Side-chain swaps in a minibinder against a DUF1820 family protein

The surface covered by the binder was made of several strands, a short helix and loops, including part of the proline-rich tail of the target, a DUF1820 family protein from Pseudomonadota. The binder was a helical miniprotein of 66 residues. However believable they seem, all structures and binding effects here were computed, not measured.

Target sequence: MPTKDKTFRVVFHSRGKIYELYAHHVTQADLWGFVEVGELIFGERTAVLVDPGEERLKSEFSGVKYTYVPLHTIIRIDEVEKVGTNKITSASDKGGNVTPFPTPMYPPAK

Starting binder: DKEFEKYPPVSQLTIKSFLKFWEKNRGDRKLVMAAFGYMVRLLSRHLSEKDLKEIVDVIMKRVFLN

Computed backbone of the complex, before any changes:
């Protein structure tokens, strides 16, 4: 099987949000401390025009050939077999009534 | 298979980014050493201590013994 372009999912913090972006191009940047992310992949669901969140992201990155992500903001990068939905969410760990950390498994105090 | 392919992708990119920086700044030993320290700190967020030591040893030999 020929080596197809790898697909990456890059998850990172930016300006109080968490971005989850799919891209074919993820490489070290010439600028030390940054990752160069390009060939962003948007909208593959033809049953519906475009997910509203993906449309906002597509607009944000319109005309962007490469975006540079500081290494220290990267939560994780995964090589994935299938493109998923690009996401941008509020990264506020201070979210109102909701606690965004993993639900504790420990029982209530005895 | 490749020197660093077994590590998380963010770690592989961190190493490659450092090596690219080193190649452009080979004559500035202090700057390269500072960048190396930063690379180690970045890697420590994603690698076990054992894997980190393995990578540090490989990179140290490549950068500072050549």
């Amino acid at each position: 099987m020929p080596t197809k372009d790898k697909t990456f999912r890059v998850v990172f913090h930016s300006r109080g949000k968490i971005y989850e972006l799919y891209a074919h191009h993820v490489t070290q940047a010439d600028l030390w401390g940054f990752v160069e992310v390009g060939e962003l992949i948007f909208g593959e669901r033809t049953a519906v025009l475009v997910d509203p969140g993906e449309e906002r992201l597509k607009s944000e990155f319109s005309g962007v050939k490469y975006t540079y992500v500081p290494l220290h903001t990267i939560i994780r990068i995964d090589e994935v077999e299938k493109v998923g939905t690009n996401k941008i969410t509020s990264a506020s760990d201070k979210g109102g009534n909701v606690t965004p950390f993993p639900t504790p498994m420990y029982p209530p105090a005895k | 298979d490749k020197e660093f392919e077994k590590y998380p992708p963010v770690s592989q990119l961190t190493i490659k980014s450092f090596l690219k920086f080193w190649e452009k700044n080979r004559g500035d030993r202090k700057l390269v050493m500072a960048a190396f320290g930063y690379m180690v700190r970045l890697l420590s967020r994603h690698l076990s201590e054992k894997d980190l030591k393995e990578i540090v040893d490989v990179i140290m030999k490549r950068v500072f013994l050549n």

Each mutant was made from the running best and compared with it. Swaps always refer to binder residues. The first running best was the starting design, which had no reliable placement on the target.

The model indicated impaired binding for M39I, in helix 2. Isoleucine is hydrophobic like methionine, but branched and less flexible. Neither version could be placed with confidence, so contacts offered no explanation, and the swap was dropped.

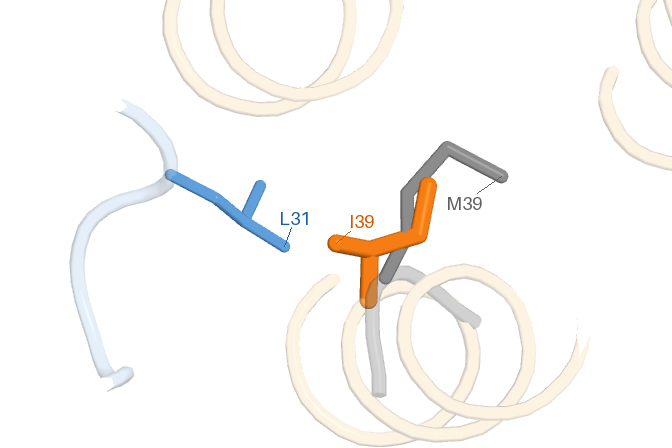
M39I near target L31, with the old binder overlaid on the new pose, the old side chain gray, the new one orange and target residues blue. The close-ups each come from a single predicted structure, whose polar contacts are dashed; the discussion ignores those that don't recur across predictions.

The predicted outcome of K20I, in helix 1, was a loss of target engagement. The swap removed a positive charge, but with both poses uncertain, the loss could not be traced to a contact. K20 stayed.

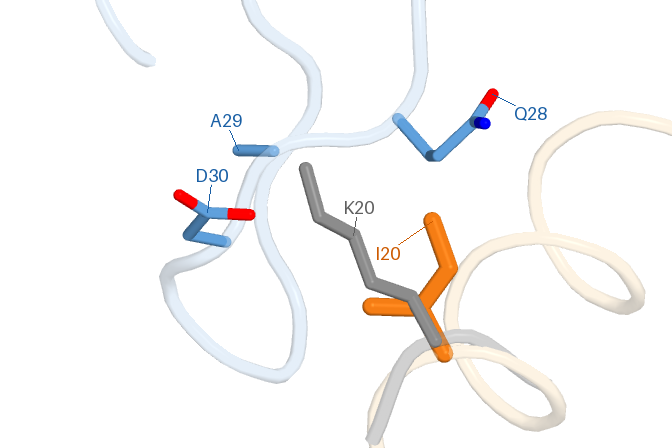
K20I beside target Q28, A29 and D30.

For R41Y, in helix 2, predicted binding was far higher. The binder now took a well-defined pose, with the tyrosine against target F101, P102 and M105. An aromatic ring probably suited this nonpolar stretch of the tail better than a charged arginine. This mutant became the running best.

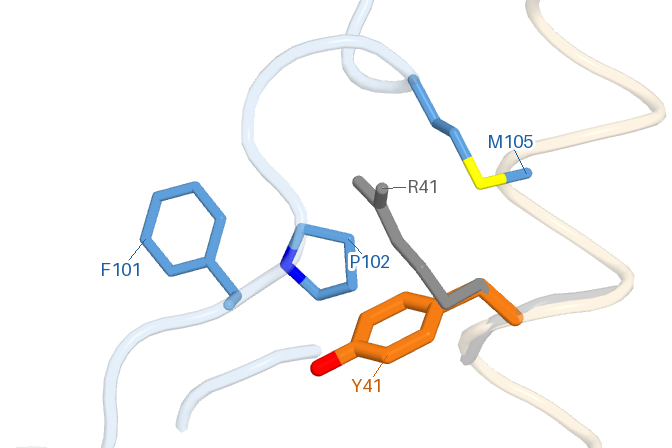
R41Y with target F101, P102 and M105, the old binder overlaid on the new pose.

Modelling of S17Q, in helix 1, gave severely impaired binding. The serine had rested against target W32, and with glutamine the pose became uncertain. The longer side chain may have lacked room beside that loop, and it was not kept.

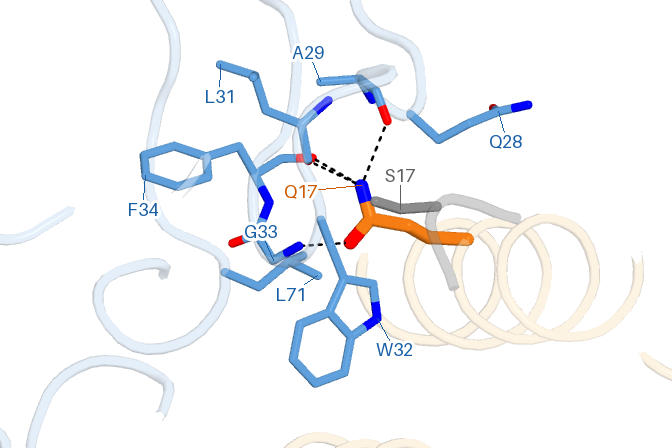
S17Q among target Q28, W32, G33 and their neighbours.

The computed result of T14V/R45Y was a large loss of engagement. Binder T14 had touched target L71, while binder R45 had hydrogen-bonded to the backbone of target H72. The mutant had no dependable pose and was discarded. Losing the arginine's bond was a plausible cause, but the two swaps could not be separated.

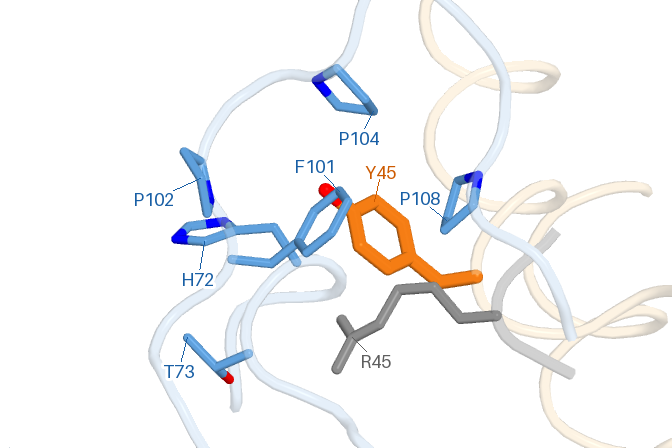
R45Y near target H72, T73, F101 and P102.

For S17F/Y41D, expected binding was far lower, and the pair was rejected. The serine's contact with target W32 and the tyrosine's with F101, P102 and M105 gave way to an unresolved pose. Either bulk at position 17 or a carboxylate facing the nonpolar tail could have been responsible.

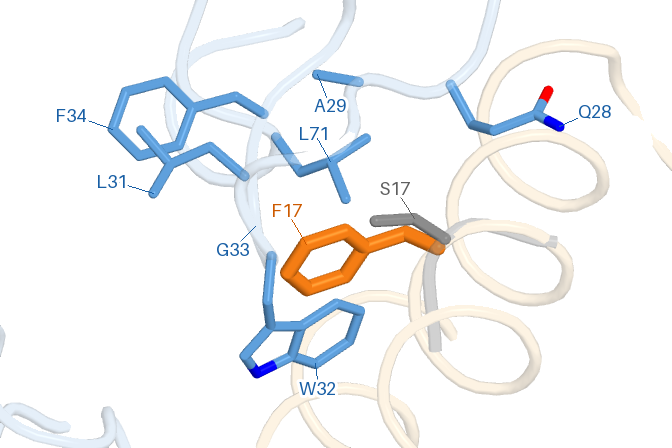
S17F overlaid on the earlier pose, near target Q28, W32 and F34.

The model returned greatly impaired binding for A34V/Y38E, both in helix 2. Binder A34 had only grazed target M105, whereas Y38 had lain against target W32, M105 and Y106. The mutant could not be placed reliably and was set aside. Trading a ring for a charge among those side chains looked costly, although the valine may also have contributed.

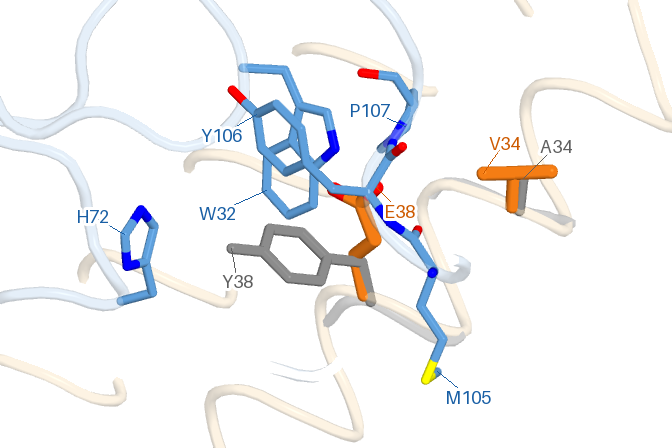
A34V/Y38E overlaid on the earlier pose, near target W32, M105 and Y106.

The predicted outcome of R45S was a large loss of engagement, so the arginine stayed. It had reached from helix 2 to the backbone of target H72, and the serine mutant had no clear pose. Serine was probably too short to make that bond. The earlier tyrosine also lacked arginine's flexible reach and charged donor group.

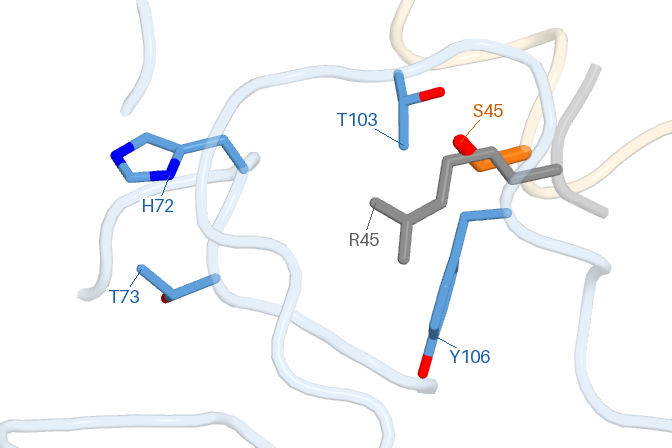
R45S with target H72, T73, T103 and Y106.

For V10F, in helix 1, computed binding was much lower. Valine had fitted against target I74, while phenylalanine left the placement in doubt. Both are hydrophobic, which suggested a problem of size or shape. V10 was retained.

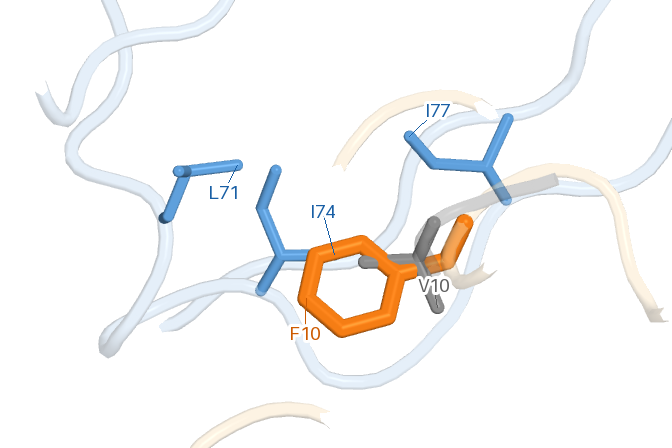
V10F beside target L71, I74 and I77.

Model output for A34D showed sharply impaired binding, and the swap was dropped. The alanine's glancing contact with target M105 did little to explain why the aspartate mutant had no settled pose. Aspartate's charge or its poor fit in helices might have mattered.

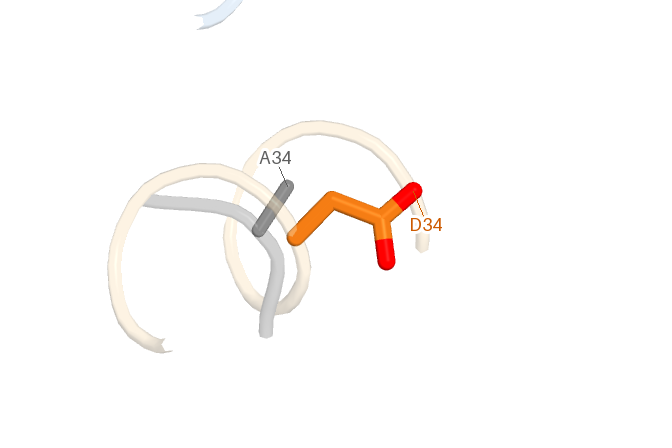
A34D overlaid on the earlier pose, with no target residue close enough to draw.

The expected effect of L13H, in helix 1, was a large loss of engagement. Leucine had lain across target strand residues T27, Q28 and V35, and no trustworthy pose emerged with histidine. A flat, polar ring was presumably a poor substitute for leucine's nonpolar branches. The running best still carried only R41Y.

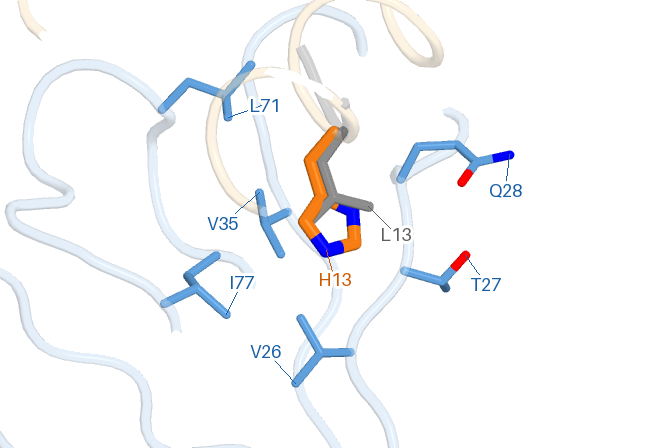
L13H overlaid on the earlier pose, near target T27, Q28 and V35.

For V56S/M60Y, in helix 3, predicted binding was higher. Neither old residue had made a lasting contact with the target, but both new ones met target Y106. Elsewhere, binder F36 gained packing against Y106, binder D57 gained a backbone hydrogen bond with it, and binder M33 reached target A109. The tail appeared to be held more extensively, although neither swap could be credited alone. Both were carried forward.

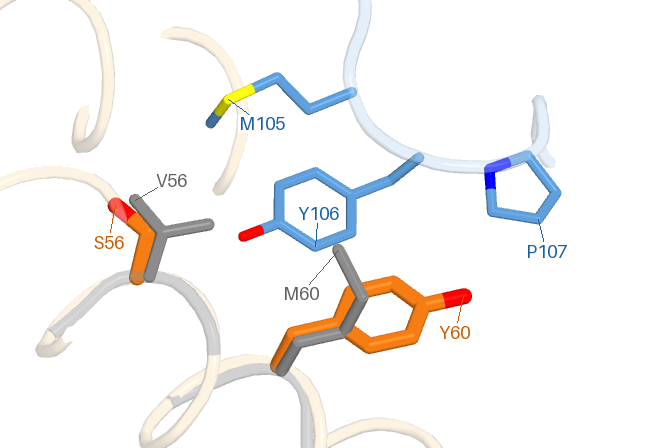
V56S/M60Y with target M105, Y106 and P107, the old binder overlaid on the new pose.

The model gave S17M heavily impaired binding. The serine had again sat against target W32, and methionine left no convincing pose. Since polar glutamine and nonpolar methionine had both fared badly, size seemed a likelier cause than polarity. S17 stayed.

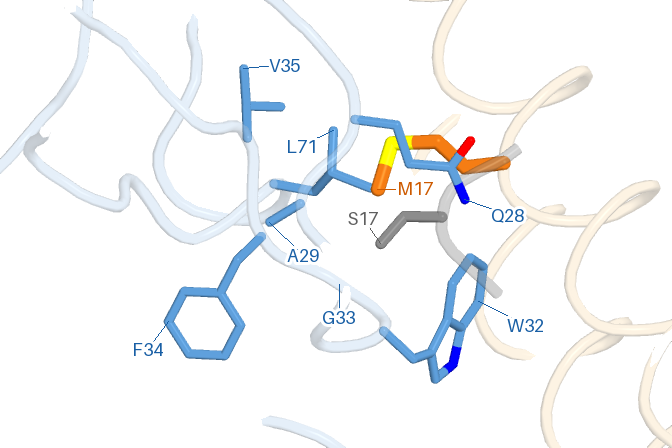
S17M among target Q28, W32, G33 and V35.

The computed outcome of A35G, in helix 2, was essentially no change in engagement. Alanine had packed against target W32, which glycine only brushed. The methyl group apparently contributed little, and the running best stood.

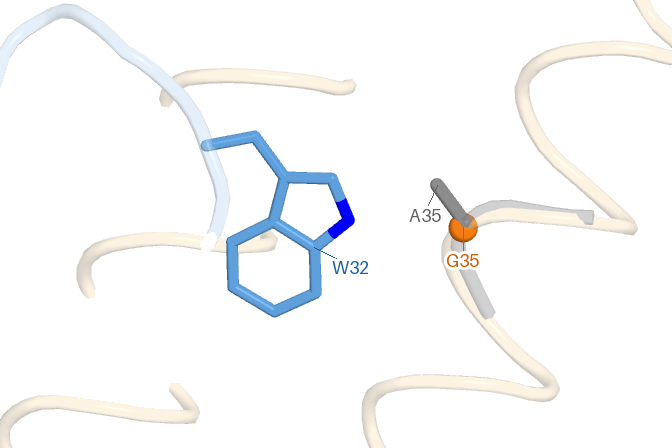
A35G beside target W32.

For P9I, in helix 1, modelled binding was higher. Proline had touched only target I77, whereas isoleucine kept that contact and extended to target F8, D78 and E79. Binder S17 also gained a hydrogen bond to the backbone of target G33. The projecting hydrophobic side chain probably covered the strands better than proline's compact ring. The swap joined the running best.

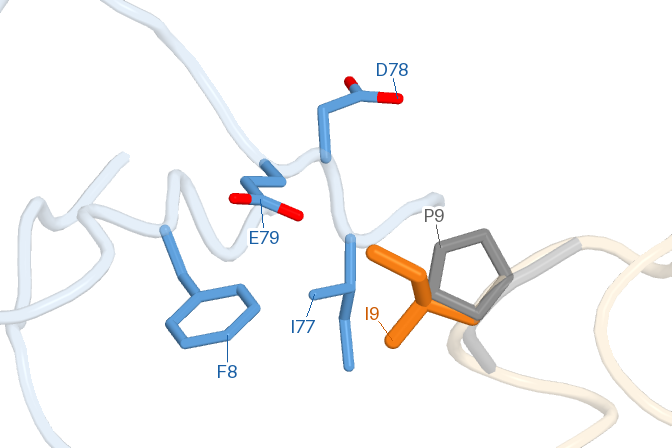
P9I with target F8, I77, D78 and E79.

Modelling A35G on this new background showed binding about unaltered. Once more the contact with target W32 dwindled to a light touch, supporting the inference that it was dispensable. Alanine remained in place.

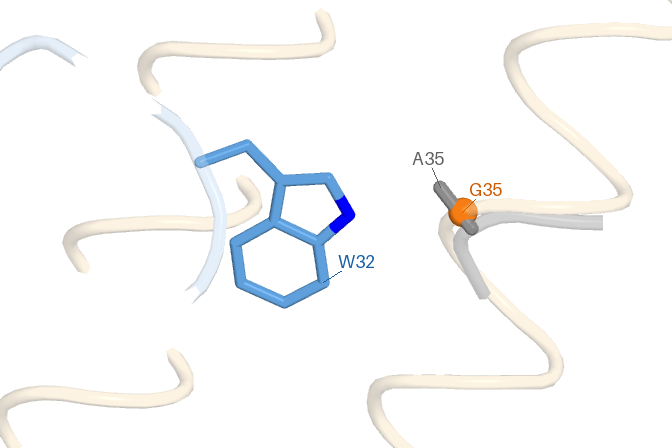
A35G and target W32 in close-up.

The predicted outcome of K16T, in helix 1, was no appreciable change in engagement. Lysine had leaned on target Q28, and threonine hydrogen-bonded to it instead, while the bond from binder S17 to target G33 disappeared. The gain and the loss may have offset each other. The swap was not adopted.

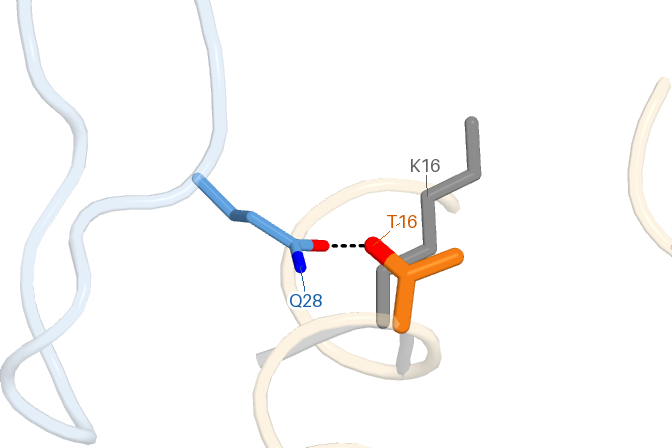
K16T beside target Q28.

For S17Q, now made on the updated running best, predicted binding was far lower. Serine had touched target W32 and bonded to the backbone of G33. Glutamine kept those contacts, packed against target Q28 and added bonds to the backbones of A29, L31 and F34. Binder H46 also gained a bond to the backbone of target I74 and packing against I75. However, binder T14, K16 and M39 lost their respective contacts with target L71, Q28 and W32. Accommodating the larger residue probably shifted the interface, a reminder that extra hydrogen bonds need not make a better design. Serine was kept.

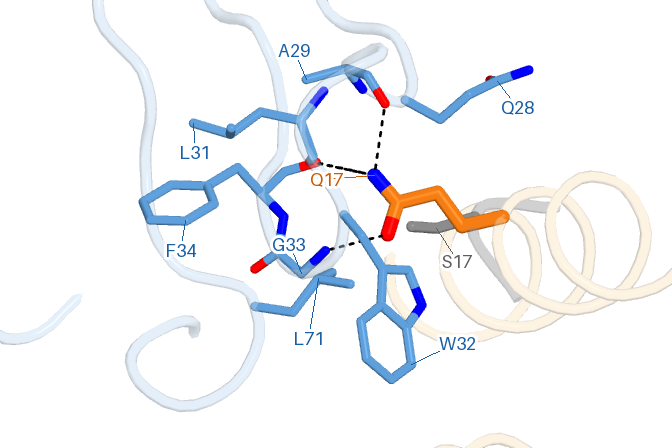
S17Q with target Q28, A29, L31, W32, G33 and F34.

The best design overall carried P9I/R41Y/V56S/M60Y and was predicted to bind far better than the start, with a confidently modelled interface.

Final binder: DKEFEKYPIVSQLTIKSFLKFWEKNRGDRKLVMAAFGYMVYLLSRHLSEKDLKEISDVIYKRVFLN

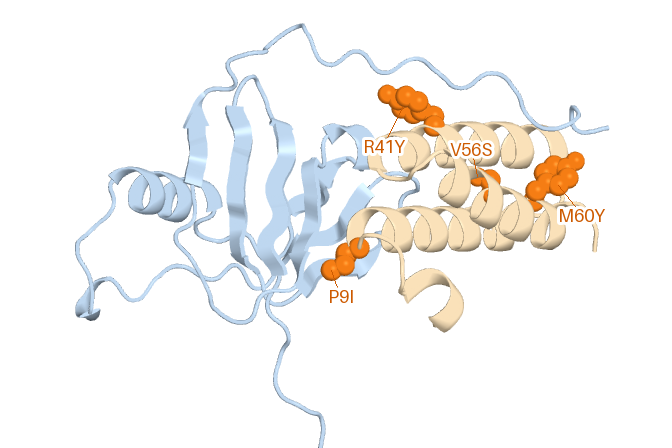
The whole final complex, with the target pale blue, the binder pale orange and side chains that differ from the start as orange spheres.

Taken together, the predictions favored a binder that covered both the target's body and its tail. On helix 1, they favored aliphatic side chains against the strands and the adjoining loop: isoleucine at 9 by target F8 and I77, valine at 10 by I74 and I77, and leucine at 13 by T27, Q28 and V35. Position 17 did best as a small serine beside target W32 and G33. Binder F18, F21, Y38 and M39 also surrounded W32, and binder K20 formed a salt bridge with target D30, though these individual contributions were less well tested.

On helices 2 and 3, the predictions favored tyrosine at 41 against target F101 and P102, arginine at 45 to reach the backbone of target H72, and the S56/Y60 pair, of which Y60 still touched target Y106 in the final complex. Binder positions 16 and 35 tolerated the swaps tried. The changes to avoid, by these predictions, were extra bulk at 10 or 17, a polar ring at 13, isoleucine at 20 or 39, aspartate at 34 and a short side chain at 45. Acidic replacements for the tyrosines at 38 and 41 also looked unfavorable, although they were seen only in double mutants.